Biochemist: How does a small protein hold on to a helical surface that crowds acidic side chains, a few arginines, some small alanines and one broad tryptophan into a single patch? A binder here has to answer charge with opposite charge and still find something greasy to rest on. The target is a bacterial DinB-like domain-containing protein, and the binder is a 78-residue minibinder.

Target sequence: MTPSAPEALPVLSRTPGTLDALLRGLGSGWTERREGPGTWSPREVVGHLLDAERVNWLPRLRAILHGDGVFPPFDRSAHLETYREWTLDDLLDAFAAERTRSLDELAGFRLSPADLERQGTHPEFGTVTAGQLLATWAVHDLDHLVQITRTMAGGSREAVGPWRAYLRVLENGDG

Starting binder sequence: RRLPFKDEALNRLFERALAELEAELAARGDTTDVDSRSASAIERDGVTSIFFFVNGVLYRFSFDADGTLTLRVRRAAR

The predicted pose of the binder on its target:
Amino acid sequence: MTPSAPEALPVLSRTPGTLDALLRGLGSGWTERREGPGTWSPREVVGHLLDAERVNWLPRLRAILHGDGVFPPFDRSAHLETYREWTLDDLLDAFAAERTRSLDELAGFRLSPADLERQGTHPEFGTVTAGQLLATWAVHDLDHLVQITRTMAGGSREAVGPWRAYLRVLENGDG
Amino acid sequence: RRLPFKDEALNRLFERALAELEAELAARGDTTDVDSRSASAIERDGVTSIFFFVNGVLYRFSFDADGTLTLRVRRAAR
């Protein structure tokens, strides 16, 4: 089994539609929730996904395949300023467009199993591989879907009344 | 000029969007060369949107099903 690229592509390709189905058309009461001060709303999480799409995943893969392998630091919170004026619809549309471009470029590399073993240098983790990068790209999408859904659910903690006891997404909100 | 998409019709919209972008950059005194390979696109509900990022600024040009430019958006960082 090719461990990362074939398994990552089905997830990566579906994320824009998943976000669109989940978020587009919802009121701000859902999309602007926060778990607390200094945390991101669902809209801001989509902004982070867009920013990472532009400056993180393929730039790092290109560094491994065609460059010196050294990853620049990634500012995880730059999206808060960059996309401050953007609506959720803008972000959803831009993210879908950027993901399409990303996947077209990825397909064009025609990555072999040997390519997946090629190494880069992460500023914090040191040596990593292209295969690890691609797997992380897909799981990063899932991690932020969890973040979005947890944030949305958390804002309804009181509204669900006693059913809170059954809802694992609300367990980390302390008793 | 290198074309960013496989679809010929989409590349025709790209050429029109690029011309609009270059005119806007010139009007702003921005001499940045646009990398055509960085363009991205999406179609939603018959509307095609072409996106460019130039120096961290998003430019979006949207065309309806008849090929008419219906939306032009610039989003700069604050």
């Amino acid at each position: 089994m090719t461990p990362s690229a074939p398994e990552a592509l089905p997830v990566l390709s579906r994320t824009p539609g998943t976000l669109d189905a989940l978020l587009r058309g919802l009121g701000s009461g859902w999309t602007e929730r926060r778990e607390g001060p200094g945390t991101w709303s669902p809209r801001e999480v989509v902004g982070h996904l867009l920013d990472a799409e532009r400056v993180n995943w393929l730039p790092r893969l290109r560094a491994i395949l065609h460059g010196d392998g050294v990853f620049p630091p990634f500012d995880r919170s730059a999206h808060l300023e960059t996309y401050r004026e953007w609506t959720l619809d803008d972000l959803l549309d831009a993210f879908a467009a950027e993901r399409t471009r990303s996947l077209d470029e990825l397909a064009g590399f025609r990555l072999s199993p040997a390519d997946l073993e090629r190494q880069g240098t992460h500023p914090e983790f040191g040596t990593v591989t292209a295969g690890q990068l691609l797997a992380t790209w897909a799981v990063h999408d899932l991690d932020h879907l969890v973040q979005i859904t947890r944030t949305m659910a958390g804002g309804s903690r009181e509204a669900v009344g006693p059913w809170r006891a059954y809802l694992r997404v609300l367990e980390n909100g302390d008793g | 000029r290198r074309l960013p998409f496989k679809d010929e019709a989409l590349n025709r919209l790209f050429e029109r969007a690029l011309a609009e972008l270059e005119a806007e950059l010139a009007a702003r005194g921005d001499t940045t060369d646009v990398d055509s390979r960085s363009a991205s696109a999406i179609e939603r509900d018959g509307v095609t949107s072409i996106f460019f990022f130039v120096n961290g600024v998003l430019y979006r040009f949207s065309f309806d099903a008849d090929g008419t430019l219906t939306l032009r958006v610039r989003r700069a960082a604050r």

Structural biologist: The binder lays a four-stranded sheet on the target. On strand 1, its Ser40 hydrogen-bonds to target Glu98, Ile42 rests on target Ala96 and Ala97, and Arg44 forms a salt bridge with target Asp20 despite lying close to target Arg24. On strand 2, Phe51 covers target Asp93, Ala94 and Ala97, while Phe53 reaches target Arg54 and Trp86. Strand 3 brings Leu58 to Trp86 and Arg60 to Asp90 and Asp93. Arg75, on strand 4, also pairs with Asp90, and Ala77, in the loop after it, touches target Thr82. All of this is computed: the structures are models, the binding outcomes are estimates from predicted interfaces, and nothing has been measured.

Biochemist: Take serine in place of Ala41 on strand 1, together with methionine in place of Leu58 on strand 3. Can that candidate out-bind the starting design?

Structural biologist: Yes, it's predicted to, by a plain margin, so both substitutions carry forward. Residue 41 makes only slight contact with target Ala97 before and after. Met58 still sits on target Trp86, as Leu58 did. Methionine's flexible, greasy chain probably suits that broad ring, but the contacts don't say which substitution helps.

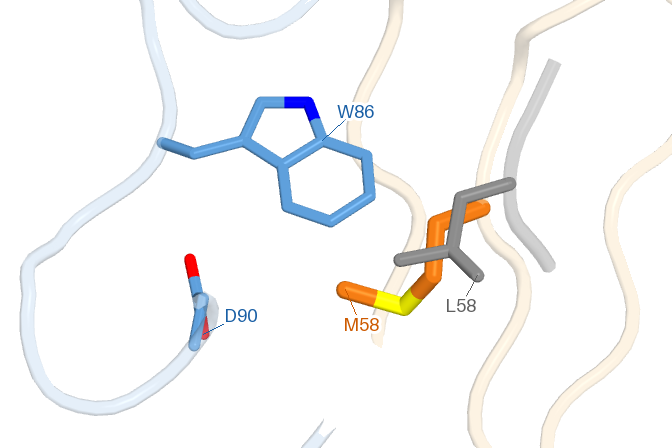
Methionine (orange) in place of Leu58 (gray), with target Trp86 and Asp90 in blue. Each close-up shows one of several predicted models, with close polar atoms joined by dashes; the description keeps to bonds found in a majority of the models.

Biochemist: Now asparagine in place of Ser41, with tyrosine in place of Phe51 on strand 2. Would the pair hurt how this binder sticks to the target?

Structural biologist: Yes, it's predicted to hurt badly, and the working design stays as it is. Phe51 lies against target Asp93, Ala94 and Ala97, and the model can't place either new side chain reliably. Tyrosine's added hydroxyl may sit poorly on that greasy patch, though asparagine could share the blame.

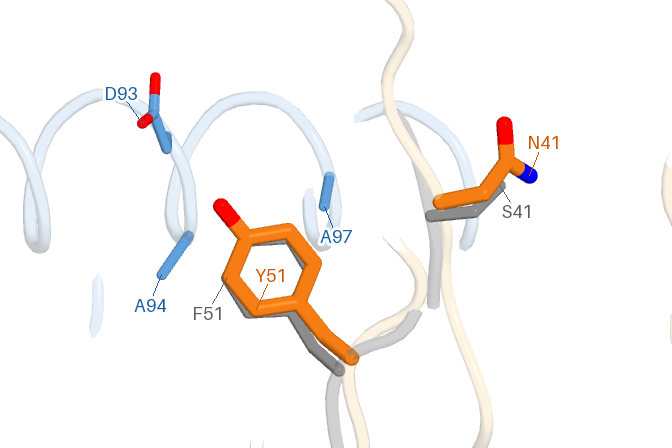
Tyrosine in place of Phe51 and asparagine in place of Ser41, near target Asp93, Ala94 and Ala97.

Biochemist: Back on strand 1, tyrosine in place of Ile42 and aspartate in place of Arg44. Is that bad news for binding?

Structural biologist: Yes, predicted binding suffers heavily, and neither substitution is kept. In the working design, Ile42 packs against target Asp93, Ala96 and Ala97, and Arg44 pairs with target Asp20. The variant has no dependable placement. Aspartate would put a negative charge where Asp20 is already negative, a likely problem, but the two changes can't be separated.

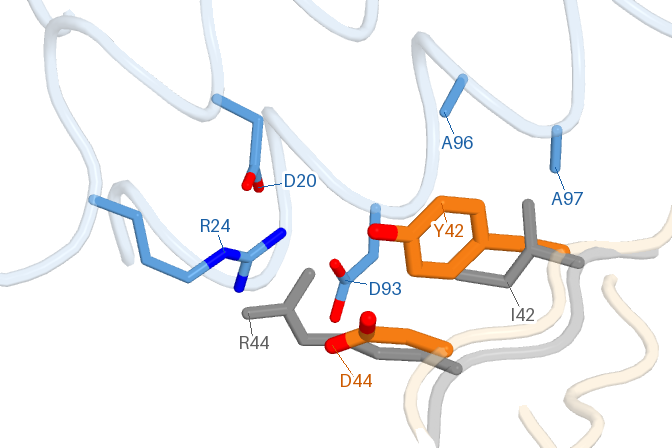
Tyrosine in place of Ile42 and aspartate in place of Arg44, with target Asp20, Arg24, Asp93, Ala96 and Ala97.

Biochemist: Aspartate in place of Phe51, then, plus lysine in place of Arg78 in the final loop. Can this candidate out-bind the working design?

Structural biologist: No, it's expected to fall far short, so the working design stands. Phe51 loses its trusted position over target Asp93, Ala94 and Ala97, and residue 78 loses its contact with target Glu81. Trading an aromatic ring for a negative charge beside Asp93 looks the likelier fault, since lysine at least keeps arginine's charge.

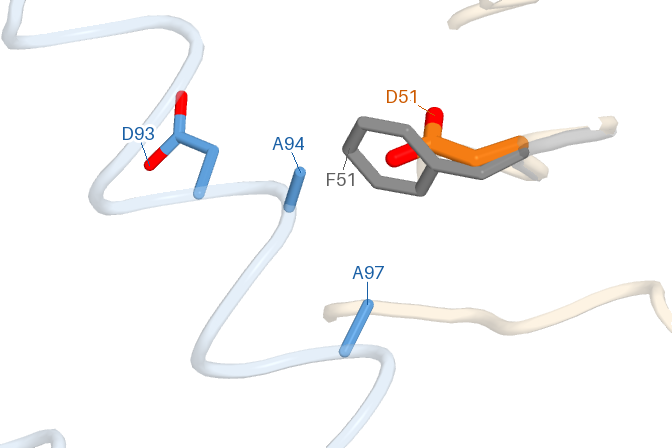
Aspartate in place of Phe51, laid onto the earlier design's pose, near target Asp93, Ala94 and Ala97.

Biochemist: What about tyrosine in place of Ile42 again, this time with glutamate in place of Arg60 on strand 3? Would that hurt the grip on the target?

Structural biologist: Yes, a large loss is predicted, and the pair is dropped. Arg60 packs on target Asp93 and forms a salt bridge with it. Glutamate reverses that charge, so repulsion is a reasonable inference. Tyr42 comes along too, and the model is unsure where either residue goes.

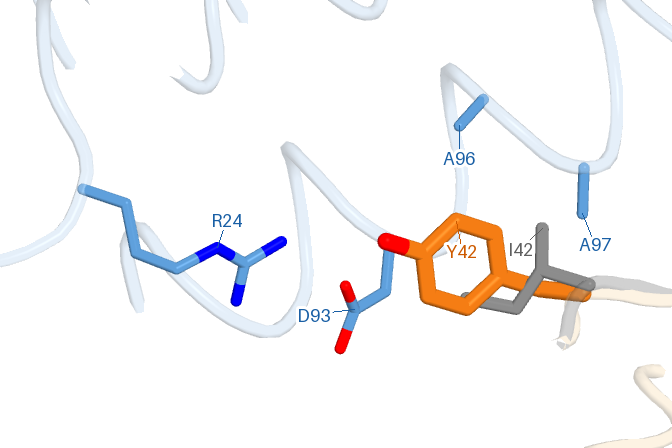
Tyrosine in place of Ile42, laid onto the earlier design's pose, with target Arg24, Asp93, Ala96 and Ala97.

Biochemist: Consider tryptophan in place of Ser40 and arginine in place of Ile42, both on strand 1. Bad news for binding?

Structural biologist: Yes, the predicted drop is steep, and the working design is unchanged. Ser40 fits against target Ala97, Glu98 and Arg101 and hydrogen-bonds to Glu98. Tryptophan is far bulkier, and arginine puts charge where Ile42 meets alanines. Either could upset the fit, and the modelled arrangement is too uncertain to choose between them.

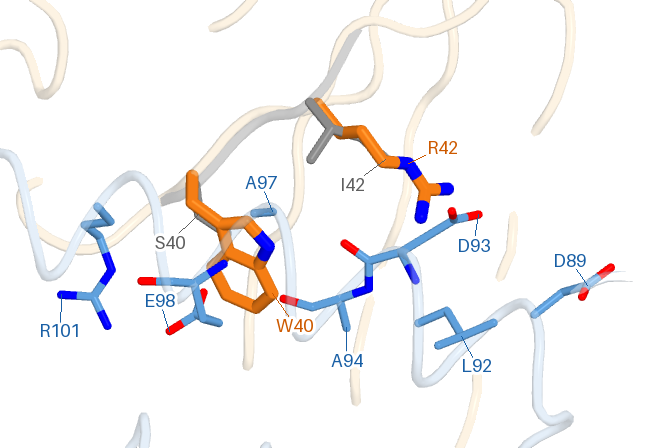
Tryptophan in place of Ser40 and arginine in place of Ile42, laid onto the earlier design's pose, near target Asp93, Ala97, Glu98 and Arg101.

Biochemist: Then a single substitution: threonine in place of Ser38, in the loop before strand 1. Can it out-bind the working design?

Structural biologist: No, it roughly ties by prediction, so Ser38 stays. Both side chains only graze target Glu98 and Arg101. Threonine keeps the hydroxyl and adds one methyl group, which seems to matter little at the edge of the interface.

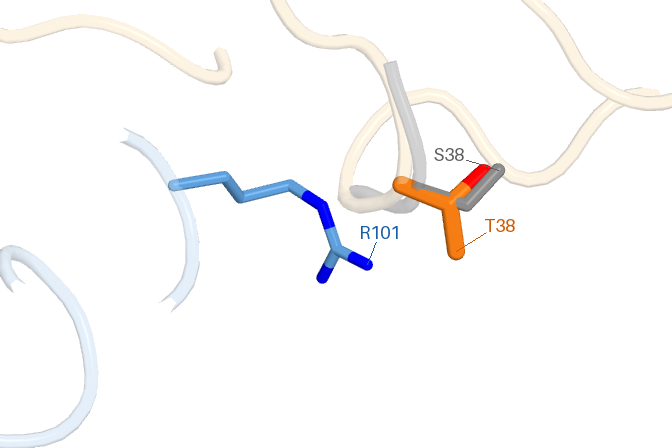
Threonine in place of Ser38, with target Arg101.

Biochemist: Next, histidine in place of Phe51 and leucine in place of Ala77, in the loop after strand 4. Would this pair hurt binding?

Structural biologist: Yes, severely, according to the prediction, and both are left out. The contacts of Phe51 with target Asp93, Ala94 and Ala97 are no longer reliably modelled, nor is residue 77's contact with target Thr82. Histidine keeps a ring but is more polar than phenylalanine, which may suit the alanines less. Leucine's share is unknown.

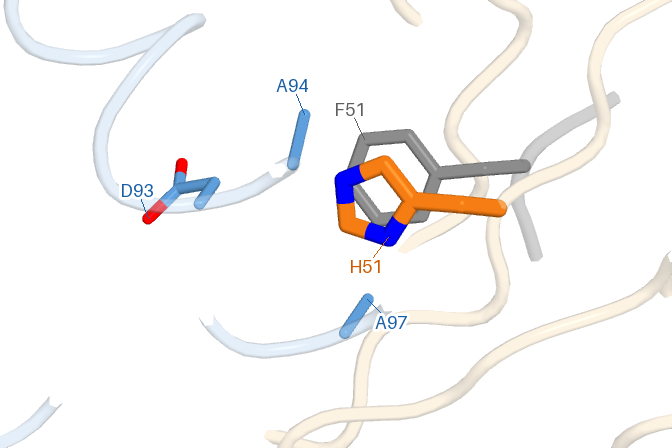
Histidine in place of Phe51, with target Asp93, Ala94 and Ala97.

Biochemist: Lysine in place of Arg60 keeps the positive charge. Is that bad news on its own?

Structural biologist: Yes, predicted binding is plainly worse, though not drastically, and Arg60 remains. Lys60 forms salt bridges with target Asp90 and Asp93, yet it loses arginine's packing on Asp93. Charge alone therefore seems insufficient, and arginine's broader head group may be what counts. Binder Arg78 also ends up near target Arg84, a pairing of like charges.

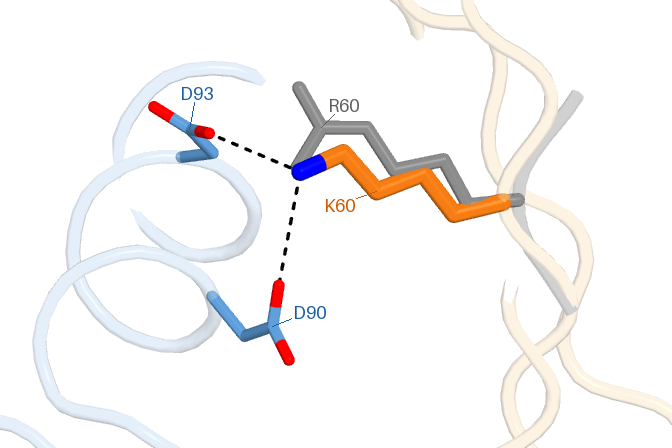
Lysine in place of Arg60, with target Asp90 and Asp93.

Biochemist: And glutamine in place of Arg75 on strand 4, again alone. Can that candidate out-bind the working design?

Structural biologist: No, it's predicted to fall a long way short, and Arg75 is retained. Arginine packs on target Trp86 and Asp90 and forms a salt bridge with Asp90. Gln75 still rests on Trp86 but, being neutral, can't replace that salt bridge. Binder Arg60 picks up Asp90 instead, which evidently doesn't make up the loss.

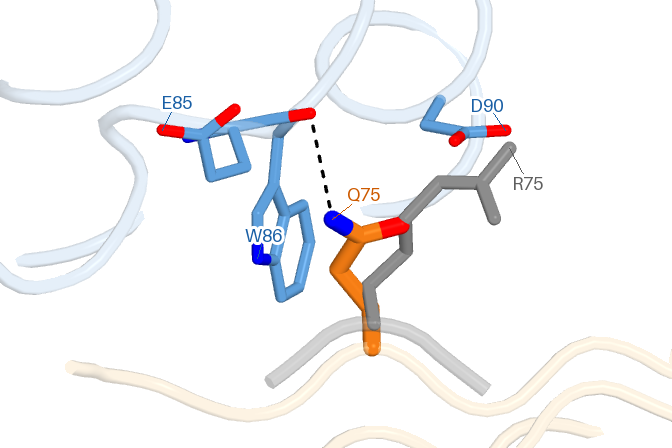
Glutamine in place of Arg75, with target Glu85, Trp86 and Asp90.

Biochemist: Let's pair phenylalanine in place of Arg44 with leucine in place of Phe53 on strand 2. Would that hurt the hold on the target?

Structural biologist: Yes, by a large predicted margin, and neither goes forward. Arg44 gives up its charge and with it the salt bridge to target Asp20. Phe53 covers target Arg54, Trp86 and Glu98, and leucine offers no aromatic ring there. Both losses are plausible causes, but the variant's own contacts can't be read with confidence.

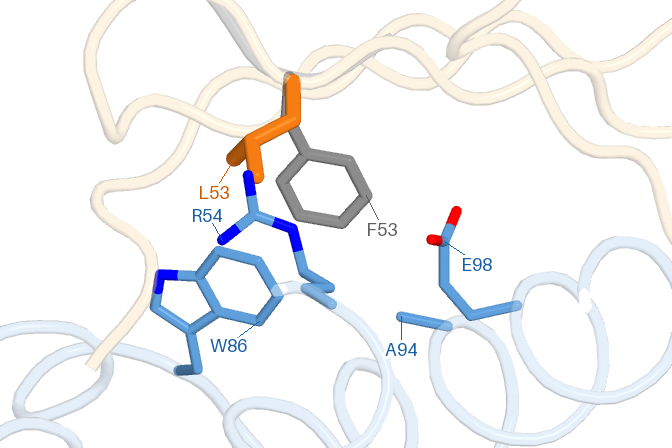
Leucine in place of Phe53, laid onto the earlier design's pose, with target Arg54, Trp86, Ala94 and Glu98.

Biochemist: Suppose position 53 gets a larger ring: tryptophan in place of Phe53, with histidine in place of Ser40. Bad news for binding?

Structural biologist: Yes, the forecast is much weaker binding, and the working design holds. Ser40 and Phe53 both touch target Glu98 in the working design, and the model settles on no clear position for their replacements. Both new side chains are larger, so crowding is a fair guess, with no way to divide the blame.

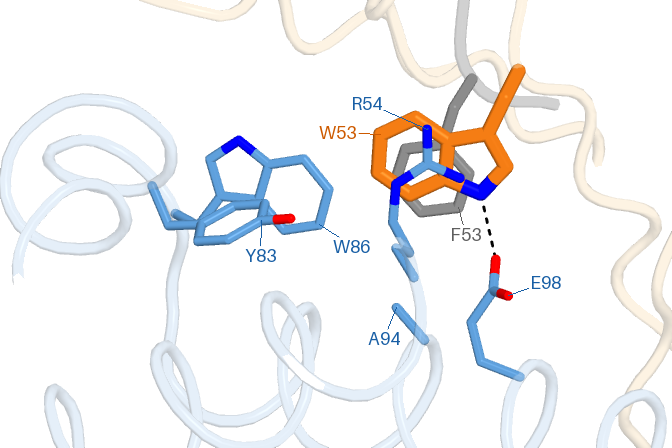
Tryptophan in place of Phe53, with target Arg54, Tyr83, Trp86, Ala94 and Glu98.

Biochemist: Try leucine in place of Ser41 by itself. Can it out-bind the working design?

Structural biologist: No, it's predicted to be plainly worse, so Ser41 stays. Leu41 still grazes target Ala97 and adds a light touch on target Thr100. The contacts don't explain the loss; a greasier side chain here simply brings no predicted benefit.

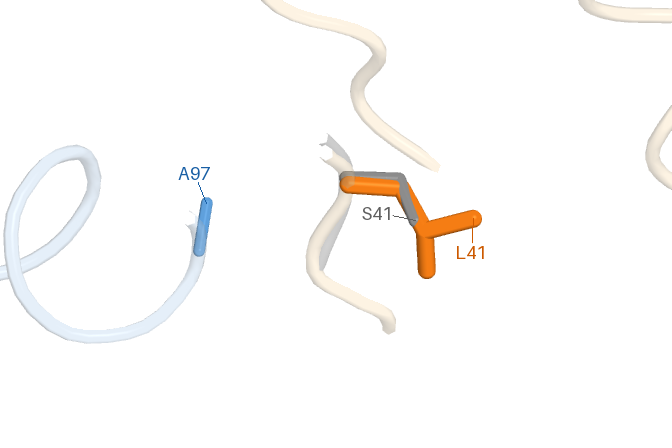
Leucine in place of Ser41, with target Ala97.

Biochemist: Proline in place of Ile42, then, and leucine in place of Arg60. Would these hurt?

Structural biologist: Yes, the predicted damage is large, and both are rejected. Proline lacks the backbone NH that strands commonly use for hydrogen bonding, so it may disturb strand 1. Leucine also removes the charge that Arg60 offers target Asp93. Neither effect can be isolated here.

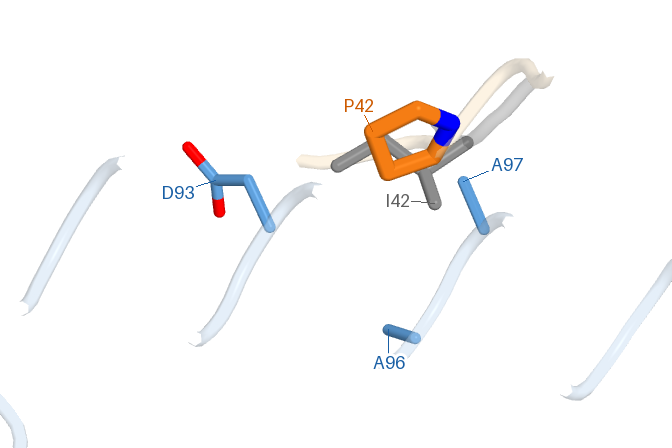
Proline in place of Ile42, with target Asp93, Ala96 and Ala97.

Biochemist: Now asparagine in place of Arg60, with arginine in place of Ala77. Is that bad news?

Structural biologist: Yes, predicted binding falls sharply, and the working design is kept. Asn60 holds no steady contact with the target, so the salt bridge to Asp93 is gone. Arg77 still packs on target Thr82, as Ala77 does. The lost charge at position 60 is the more visible change, though Arg77 may contribute.

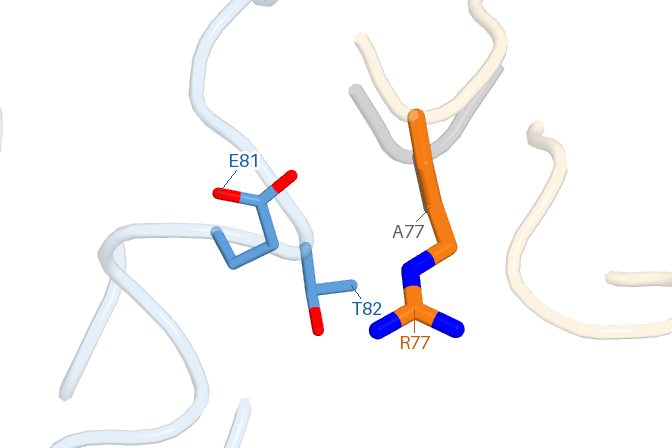
Arginine in place of Ala77, with target Glu81 and Thr82.

Biochemist: How about histidine in place of Ile42 and phenylalanine in place of Arg60? Can this candidate out-bind the working design?

Structural biologist: No, it's expected to land far below, and nothing changes. Histidine is more polar than the isoleucine that meets target Ala96 and Ala97, and phenylalanine can't form Arg60's salt bridge with Asp93. Both are likely handicaps, and the model gives no trustworthy position for either.

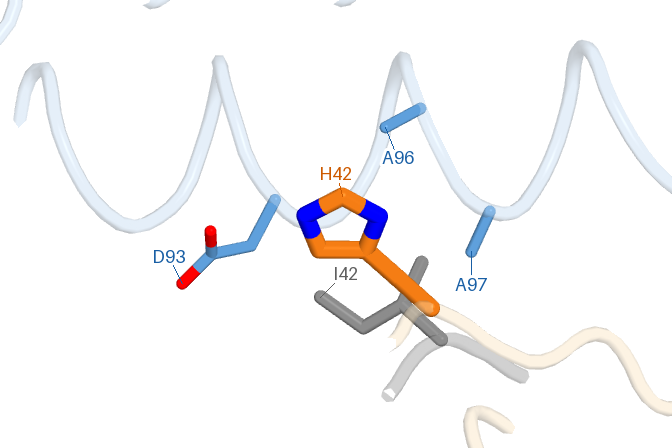
Histidine in place of Ile42, with target Asp93, Ala96 and Ala97.

Biochemist: Glutamate in place of Ala77, with no partner. Would it hurt how the binder sticks?

Structural biologist: No, it should help, and by a large predicted margin, so Glu77 joins the working design. Ala77 only packs on target Thr82. Glu77 keeps that contact and adds a salt bridge to target Arg54, so opposite charge is the likely reason. Next door, the backbone of binder Arg78 now hydrogen-bonds with the backbone of Thr82.

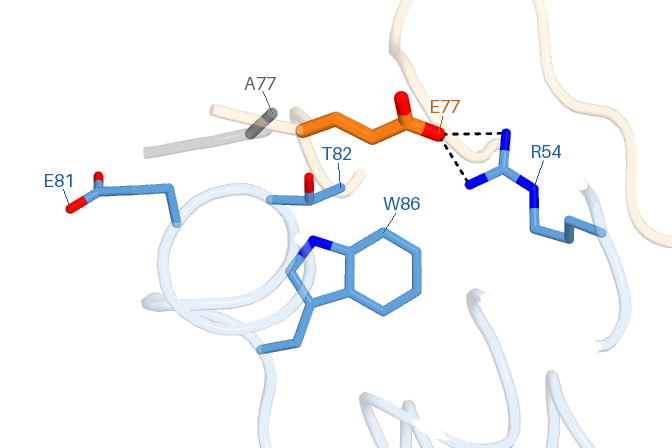
Glutamate in place of Ala77, with target Arg54, Glu81, Thr82 and Trp86.

Biochemist: So which design ends up as the overall best?

Structural biologist: This one, carrying Ser41, Met58 and Glu77, and predicted to bind far better than the start.

Final binder sequence: RRLPFKDEALNRLFERALAELEAELAARGDTTDVDSRSASSIERDGVTSIFFFVNGVMYRFSFDADGTLTLRVRRAER

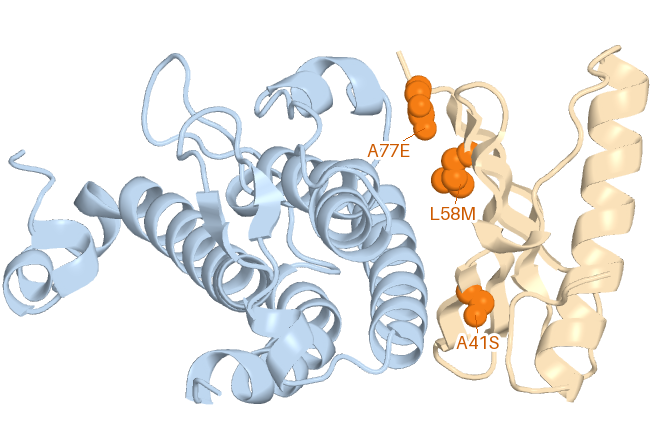
The whole final complex, target in pale blue and binder in pale orange, with the side chains that differ from the start as orange spheres.

Biochemist: What does this target want from a binder, then?

Structural biologist: The predictions favor positive charge facing the target's acidic residues. Arg75 pairs with Asp90, and losing its charge is costly even as a lone substitution. Arg60 pairs with Asp93, and lysine alone is a weaker stand-in. Arg44 matters less certainly, because its replacements were only tried in pairs; in the final model it pairs with Asp93 rather than Asp20.

Biochemist: And the greasy contacts?

Structural biologist: They favor phenylalanine at 51 and 53, isoleucine at 42 over the alanines, and methionine at 58 on Trp86. Every replacement tried at 42, 51 or 53 does much worse, but always alongside another change, so the case is suggestive. Methionine's own benefit is equally unproven, since it arrives with Ser41. Small serines look suitable at 40 and 41, though at 40 the evidence again comes from pairs. Position 38 tolerates threonine.

Biochemist: What about the far edge?

Structural biologist: There the charge preference flips. Glutamate at 77 meets target Arg54, and that's the clearest single gain. The predictions advise matching each charge to its local partner, keeping the arginines at 60 and 75, and not swapping the central greasy residues for polar, charged or bulkier ones.